Editing a minibinder against a DUF2225 protein

A tyrosine, flanked along its helix by leucines and charged residues, offered a broad aromatic face at this site on the DUF2225 domain-containing protein from Thermohalobacteraceae.

The target sequence: MSKLYDKKVECPICGNEFTTKKVLSSKLRVEKRDTDFMTYYKTENPIKYDVFVCSECGYSAMEKNFNKIRPEWKEIIKDKITTRWKKRDYSGVRSTEQAIECYKLALYCGELLGLSSYHIANICLRLTWLYRILESEEETKFMRFSLEKYKDFYYNGTFTQDTSNDATIAYLIGELHRRLGEYQEAITWFSNAISSPQIKNNLRLEKMTREQWRVAKESAKKS

The starting 64-residue minibinder: MSDIEFIINFMKKQPDSMAKDVYELLIEILELLDPDNEENKKIIAVLKKGIKEGMSIEEVKKEL

That tyrosine was the target's Tyr108. The binder's first helix lay against it, Glu111 and Leu112, while its second ran from the target's Phe145 past Leu105 to a basic stretch carrying Arg84, Lys86 and Arg88. Below, residues numbered up to 64 belong to the binder, and all higher numbers to the target. Structures and binding effects alike were computed rather than measured, and may be mistaken.

Variant 1. The predicted outcome of Q14N was a gain of affinity over the starting design. In the loop after the first helix, Gln14 had grazed the target's Phe145 and Lys149, and the shorter asparagine brushed only Phe145. Elsewhere, Asp3 gained a salt bridge to the target's Lys80 while other contacts came and went, leaving no clear explanation. Q14N was carried forward in the running best.

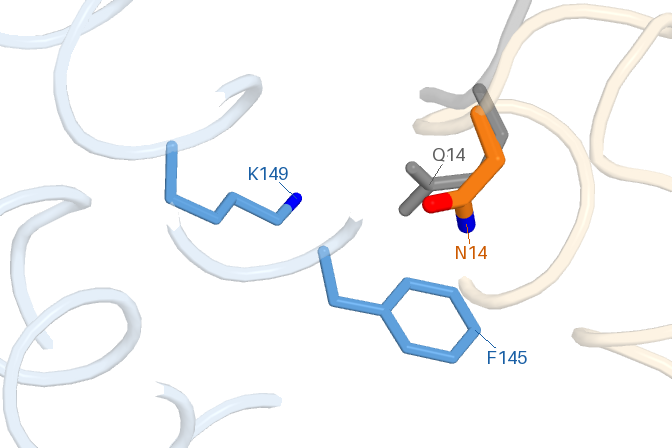
Q14N near the target's Phe145 and Lys149, with the old side chain in gray, the new one in orange and target residues in blue. Dashes in these pictures mark polar contacts in a single prediction; a bond that most other predictions lack is treated as absent in the text.

Variant 2. Against the running best, F6E with L33A was computed to bind worse. In the first helix, Glu6 gave up phenylalanine's contacts with the target's Tyr108 and Glu111, keeping Leu112 and reaching Lys80. At the end of the second helix, Ala33 kept a backbone hydrogen bond to Lys86 but lost leucine's packing against Trp85, Leu105 and Tyr108. Both edits removed nonpolar surface, and this pair could not separate their effects.

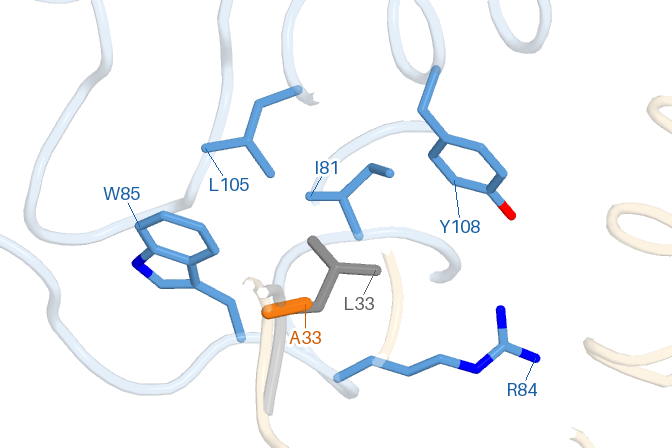
L33A beside the target's Trp85, Leu105 and Tyr108.

Variant 3. V22M with L32H, both in the second helix, was predicted to be a large setback. Met22 lay against the target's Phe145 as valine had. His32 retained the contact with Glu101 and the backbone hydrogen bond to Arg88 but lost Leu105. A polar ring may have fitted this spot poorly, although the methionine could also have contributed.

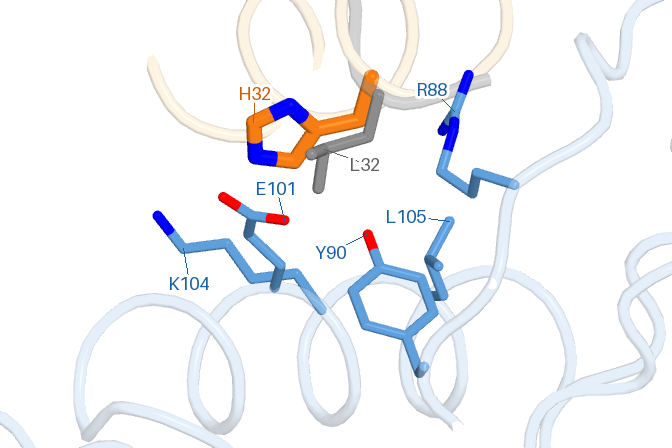
L32H among the target's Arg88, Glu101, Lys104 and Leu105.

Variant 4. The computed binding call for S2A with F6W was essentially no change. Ser2, near the binder's tip, had only skimmed the target's Lys80, and alanine made no lasting contact. Trp6 covered the same Tyr108, Glu111 and Leu112 as phenylalanine, so the larger ring found no new partner. Neither edit was kept.

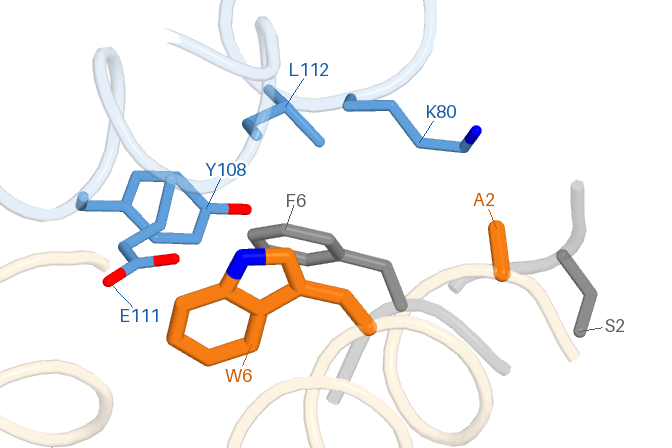
F6W and S2A with the target's Lys80, Tyr108, Glu111 and Leu112.

Variant 5. For L33A alone, the modelled change in binding was a decrease. Alanine still touched the target's Tyr108 but lost Trp85, Leu105 and the backbone hydrogen bond to Lys86. A methyl group was probably too short to span the nonpolar side chains that leucine had reached.

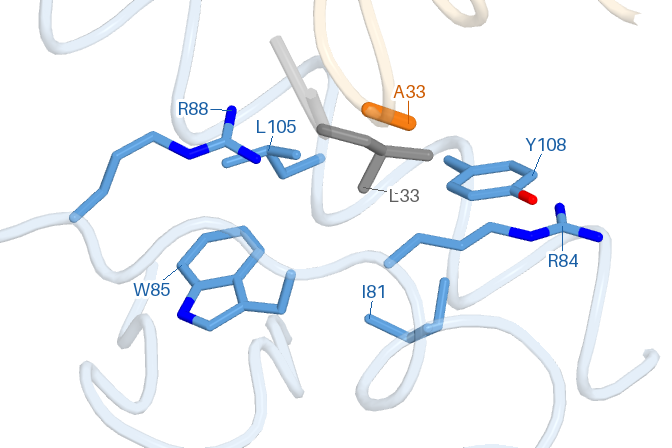
L33A facing the target's Arg84, Trp85, Leu105 and Tyr108.

Variant 6. F10K with D36E gave a predicted loss of affinity. Phe10, in the first helix, had rested on the target's Tyr108 and Glu111, whereas lysine only grazed Glu111 and Lys149. In the loop after the second helix, Glu36 lost aspartate's salt bridge to Lys86 despite carrying the same charge. Either the missing ring or the broken charge pair could have been responsible.

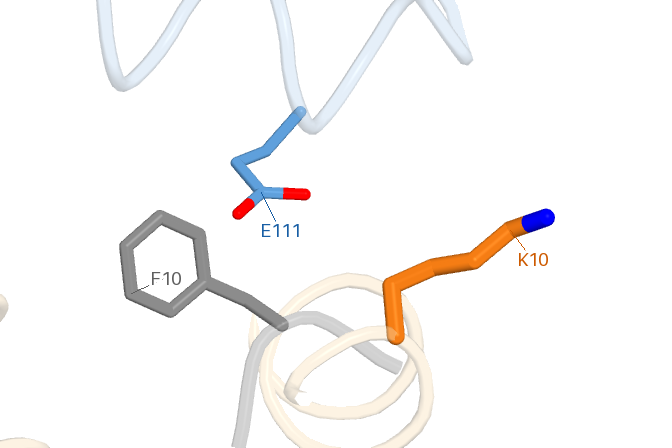
F10K near the target's Glu111, with the old binder laid onto the new pose.

Variant 7. Compared with the running best, L26Y with L32D was modelled as far worse. Tyr26, midway along the second helix, met the target's Tyr108 as leucine had. Asp32 lost the packing against Glu101 and Leu105 and put a negative charge close to Glu101. Repulsion plausibly added to the cost of lost packing, though the bulkier Tyr26 could not be cleared of blame.

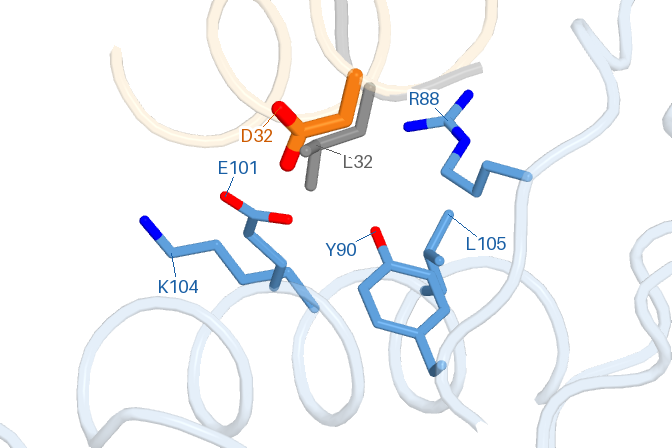
L32D beside the target's Arg88, Glu101 and Leu105.

Variant 8. F6Y with M18L was expected to be a wash. Tyr6 leaned on the target's Lys80 and Leu112, leaving Tyr108 and Glu111. In the loop before the second helix, Leu18 held methionine's contacts with Arg144 and Phe145 but dropped Glu148. New contacts elsewhere, including the binder's Pro15 against Glu148, may have compensated. The running best stayed as it was.

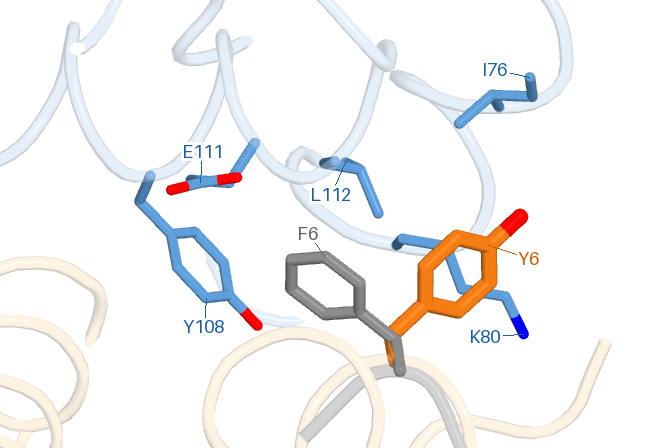
F6Y with the target's Lys80, Tyr108, Glu111 and Leu112.

Variant 9. The predicted binding call for F6E with N37H was a gain. Glu6 left the target's Tyr108 and Glu111 but packed against Lys80 and Leu112 and formed salt bridges to Lys80 and Arg84, which it had lacked alongside L33A. Loop residue 37 only brushed Thr83 and Arg84, before and after. Charge pairing was a plausible cause, but neither edit was tested alone. Both joined Q14N in the running best.

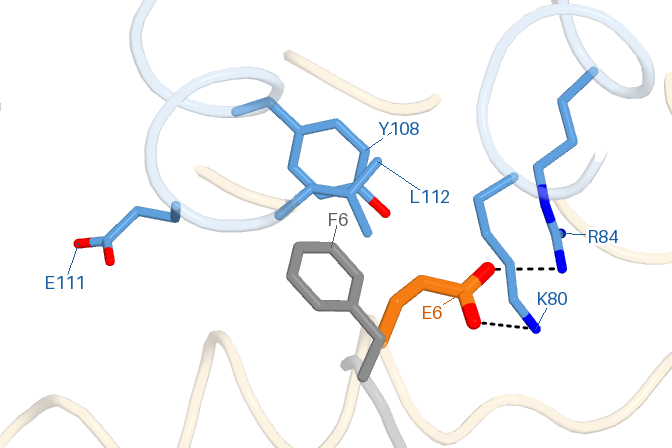
F6E with the target's Lys80, Arg84, Tyr108 and Leu112.

Variant 10. With L33A made on this new background, computed binding decreased. Alanine preserved the backbone hydrogen bond to the target's Lys86 but shed the packing against Arg84, Trp85, Leu105 and Tyr108. The binder's Glu6 also lost both salt bridges, suggesting that Leu33 helped hold the neighboring interface in place.

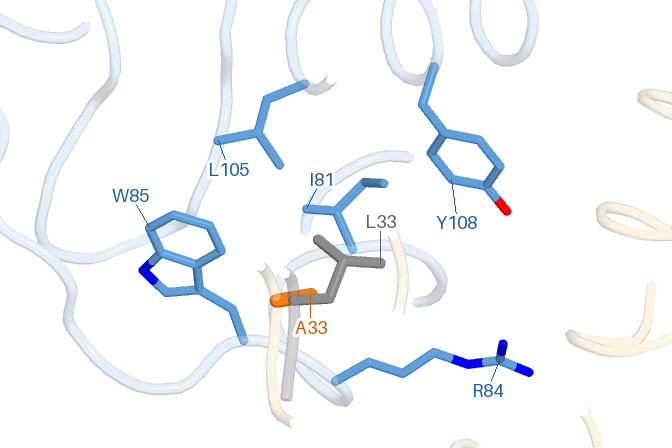
L33A among the target's Ile81, Arg84, Trp85, Leu105 and Tyr108.

Variant 11. The predicted outcome of L32K was a loss of affinity. Leucine had lain against the target's Glu101, Lys104 and Leu105. Lysine formed a salt bridge with Glu101 but let go of the other two, and the binder's Glu6 lost its bridge to Arg84. The new charge pair apparently could not repay the lost packing.

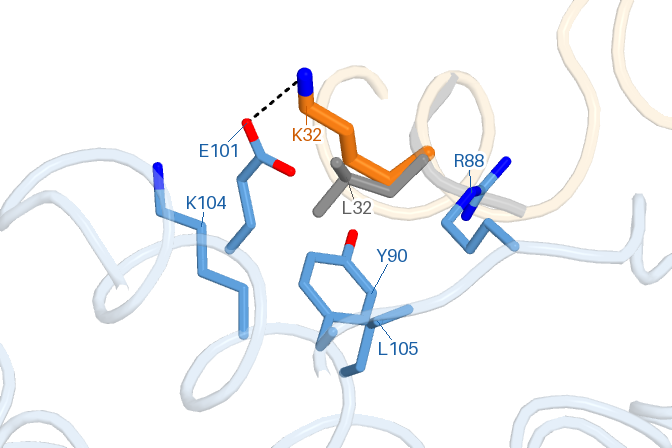
L32K beside the target's Glu101, Lys104 and Leu105.

Variant 12. Set against the running best, E6R was computed to be worse. Arginine still rested on the target's Lys80 and Leu112, but the salt bridges to Lys80 and Arg84 disappeared. With the packing partners unchanged, placing a positive charge beside two basic residues was the likely cost.

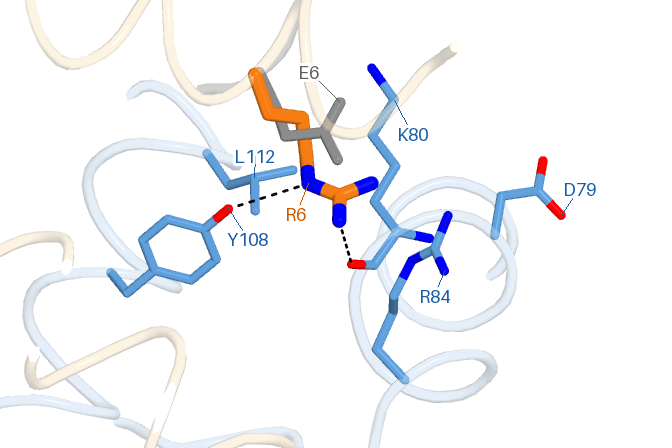
E6R near the target's Lys80, Arg84 and Leu112.

Variant 13. D16P with S17V was a large setback in the prediction. Neither original loop residue had made steady contact with the target. Pro16 made none either, and Val17 reached Glu148, but the binder's Met18 lost its hold on Arg144, Phe145 and Glu148. Proline and valine both restrict the backbone, so either or both may have reshaped the loop.

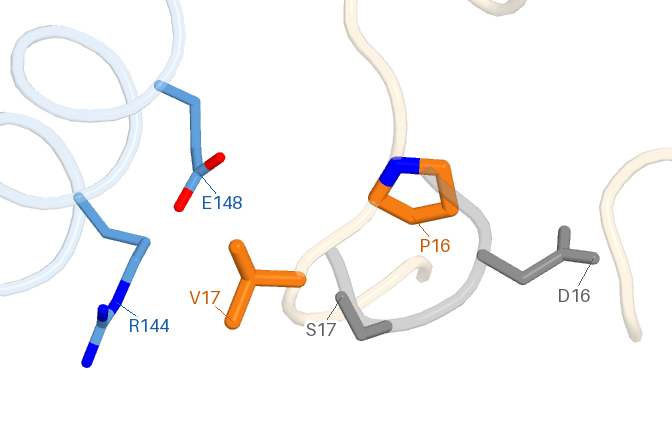
D16P and S17V near the target's Arg144 and Glu148.

Variant 14. The modelled binding call for L25V with L32I was little or no change. In the second helix, Val25 stayed on the target's Phe142 and Phe145 while trading Lys104 for Lys141. Ile32 reproduced all of leucine's contacts. Similar branched, nonpolar side chains seemed to serve about equally well, and neither edit was carried forward.

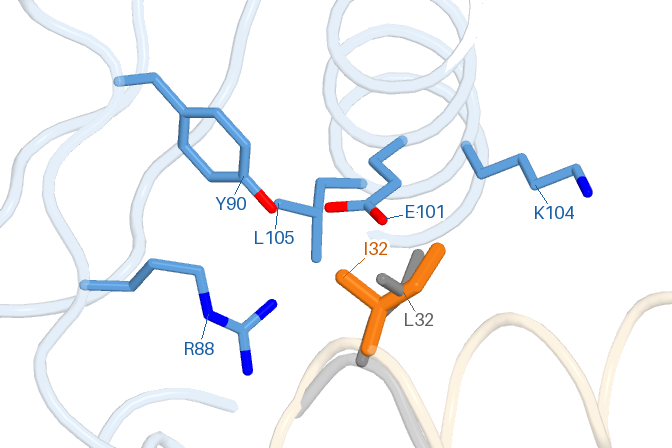
L32I among the target's Arg88, Glu101, Lys104 and Leu105.

Variant 15. For L32E, the predicted change in binding was a decrease. Glutamate still reached the target's Glu101 and Leu105, but it lost Lys104 and brought its negative charge close to that of Glu101. The binder's Ile29 also slipped off Lys104. Reaching Leu105 was apparently not enough when the side chain ended in a charge.

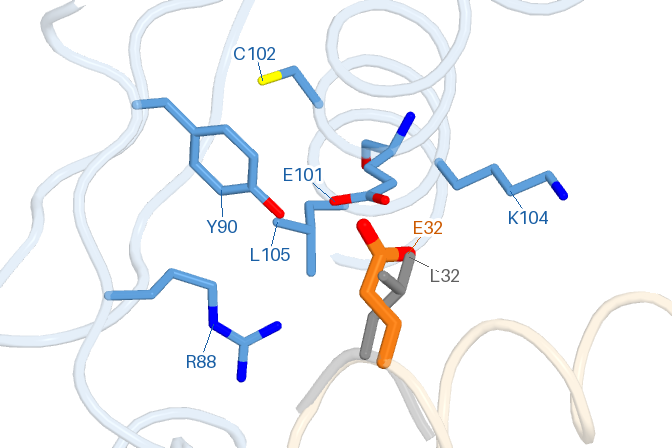
L32E beside the target's Glu101, Lys104 and Leu105.

Variant 16. N40D left predicted affinity about the same. In the third helix, asparagine's hydrogen bond to the target's Arg84 became a salt bridge, while the binder's Glu6 lost its bridges to Lys80 and Arg84. The two acids may have competed for one basic patch, moving an interaction without adding one. The edit was not kept.

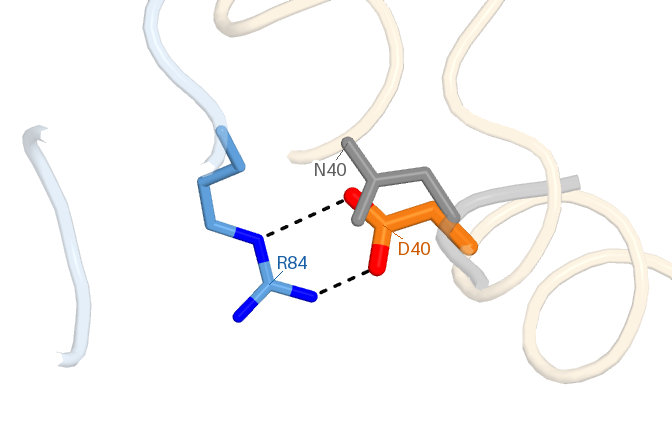
N40D next to the target's Arg84.

Variant 17. Relative to the running best, M18N with L32I was computed to be roughly equivalent. Asn18 exchanged methionine's packing against the target's Arg144, Phe145 and Glu148 for a hydrogen bond to Glu148, and Ile32 again matched leucine's contacts. This suggested that lost Met18 packing alone did not explain variant 13. Neither edit was adopted.

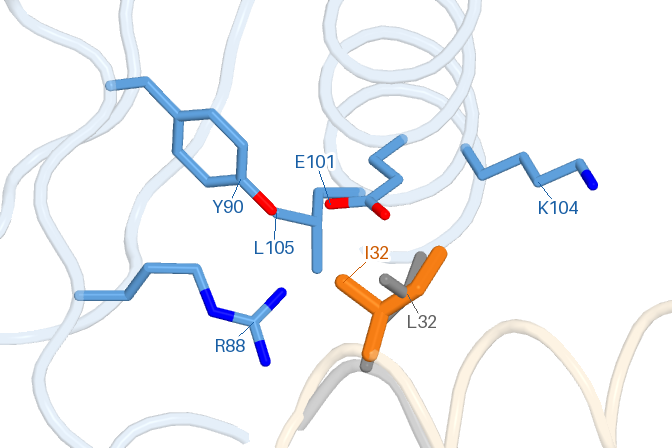
L32I with the target's Tyr90, Glu101, Lys104 and Leu105.

The overall best was variant 9, carrying F6E, Q14N and N37H. It was predicted to bind far better than the starting design, and its interface was modelled with confidence.

The final sequence: MSDIEEIINFMKKNPDSMAKDVYELLIEILELLDPDHEENKKIIAVLKKGIKEGMSIEEVKKEL

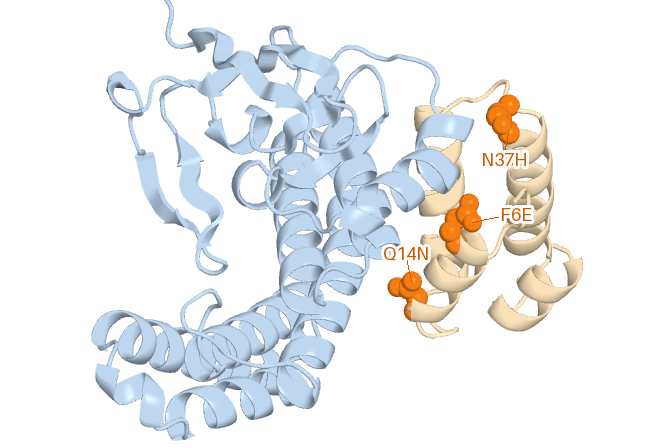
The final complex, with the target in pale blue, the binder in pale orange and the side chains changed from the start as orange spheres.

The predictions most clearly favored bulky, nonpolar side chains at binder positions 32 and 33. Leu33 spanned the target's Trp85, Leu105 and Tyr108, and alanine there fared worse every time. Position 32 suited leucine or isoleucine lying against Glu101, Lys104 and Leu105. The best design also kept Phe10 on the target's Tyr108, and Val22 and Leu25 on Phe145, though these positions were edited only in pairs.

Around that core, the predictions favored Asn14, for unclear reasons, and glutamate over arginine at position 6, facing the target's Lys80 and Arg84. Larger rings at position 6, replacements for Met18 and an extra acid at position 40 brought no evident benefit in the variants tried. The changes to avoid, by these predictions, were shrinking Leu33 to alanine, putting either charge at position 32, and introducing proline and valine together at loop positions 16 and 17.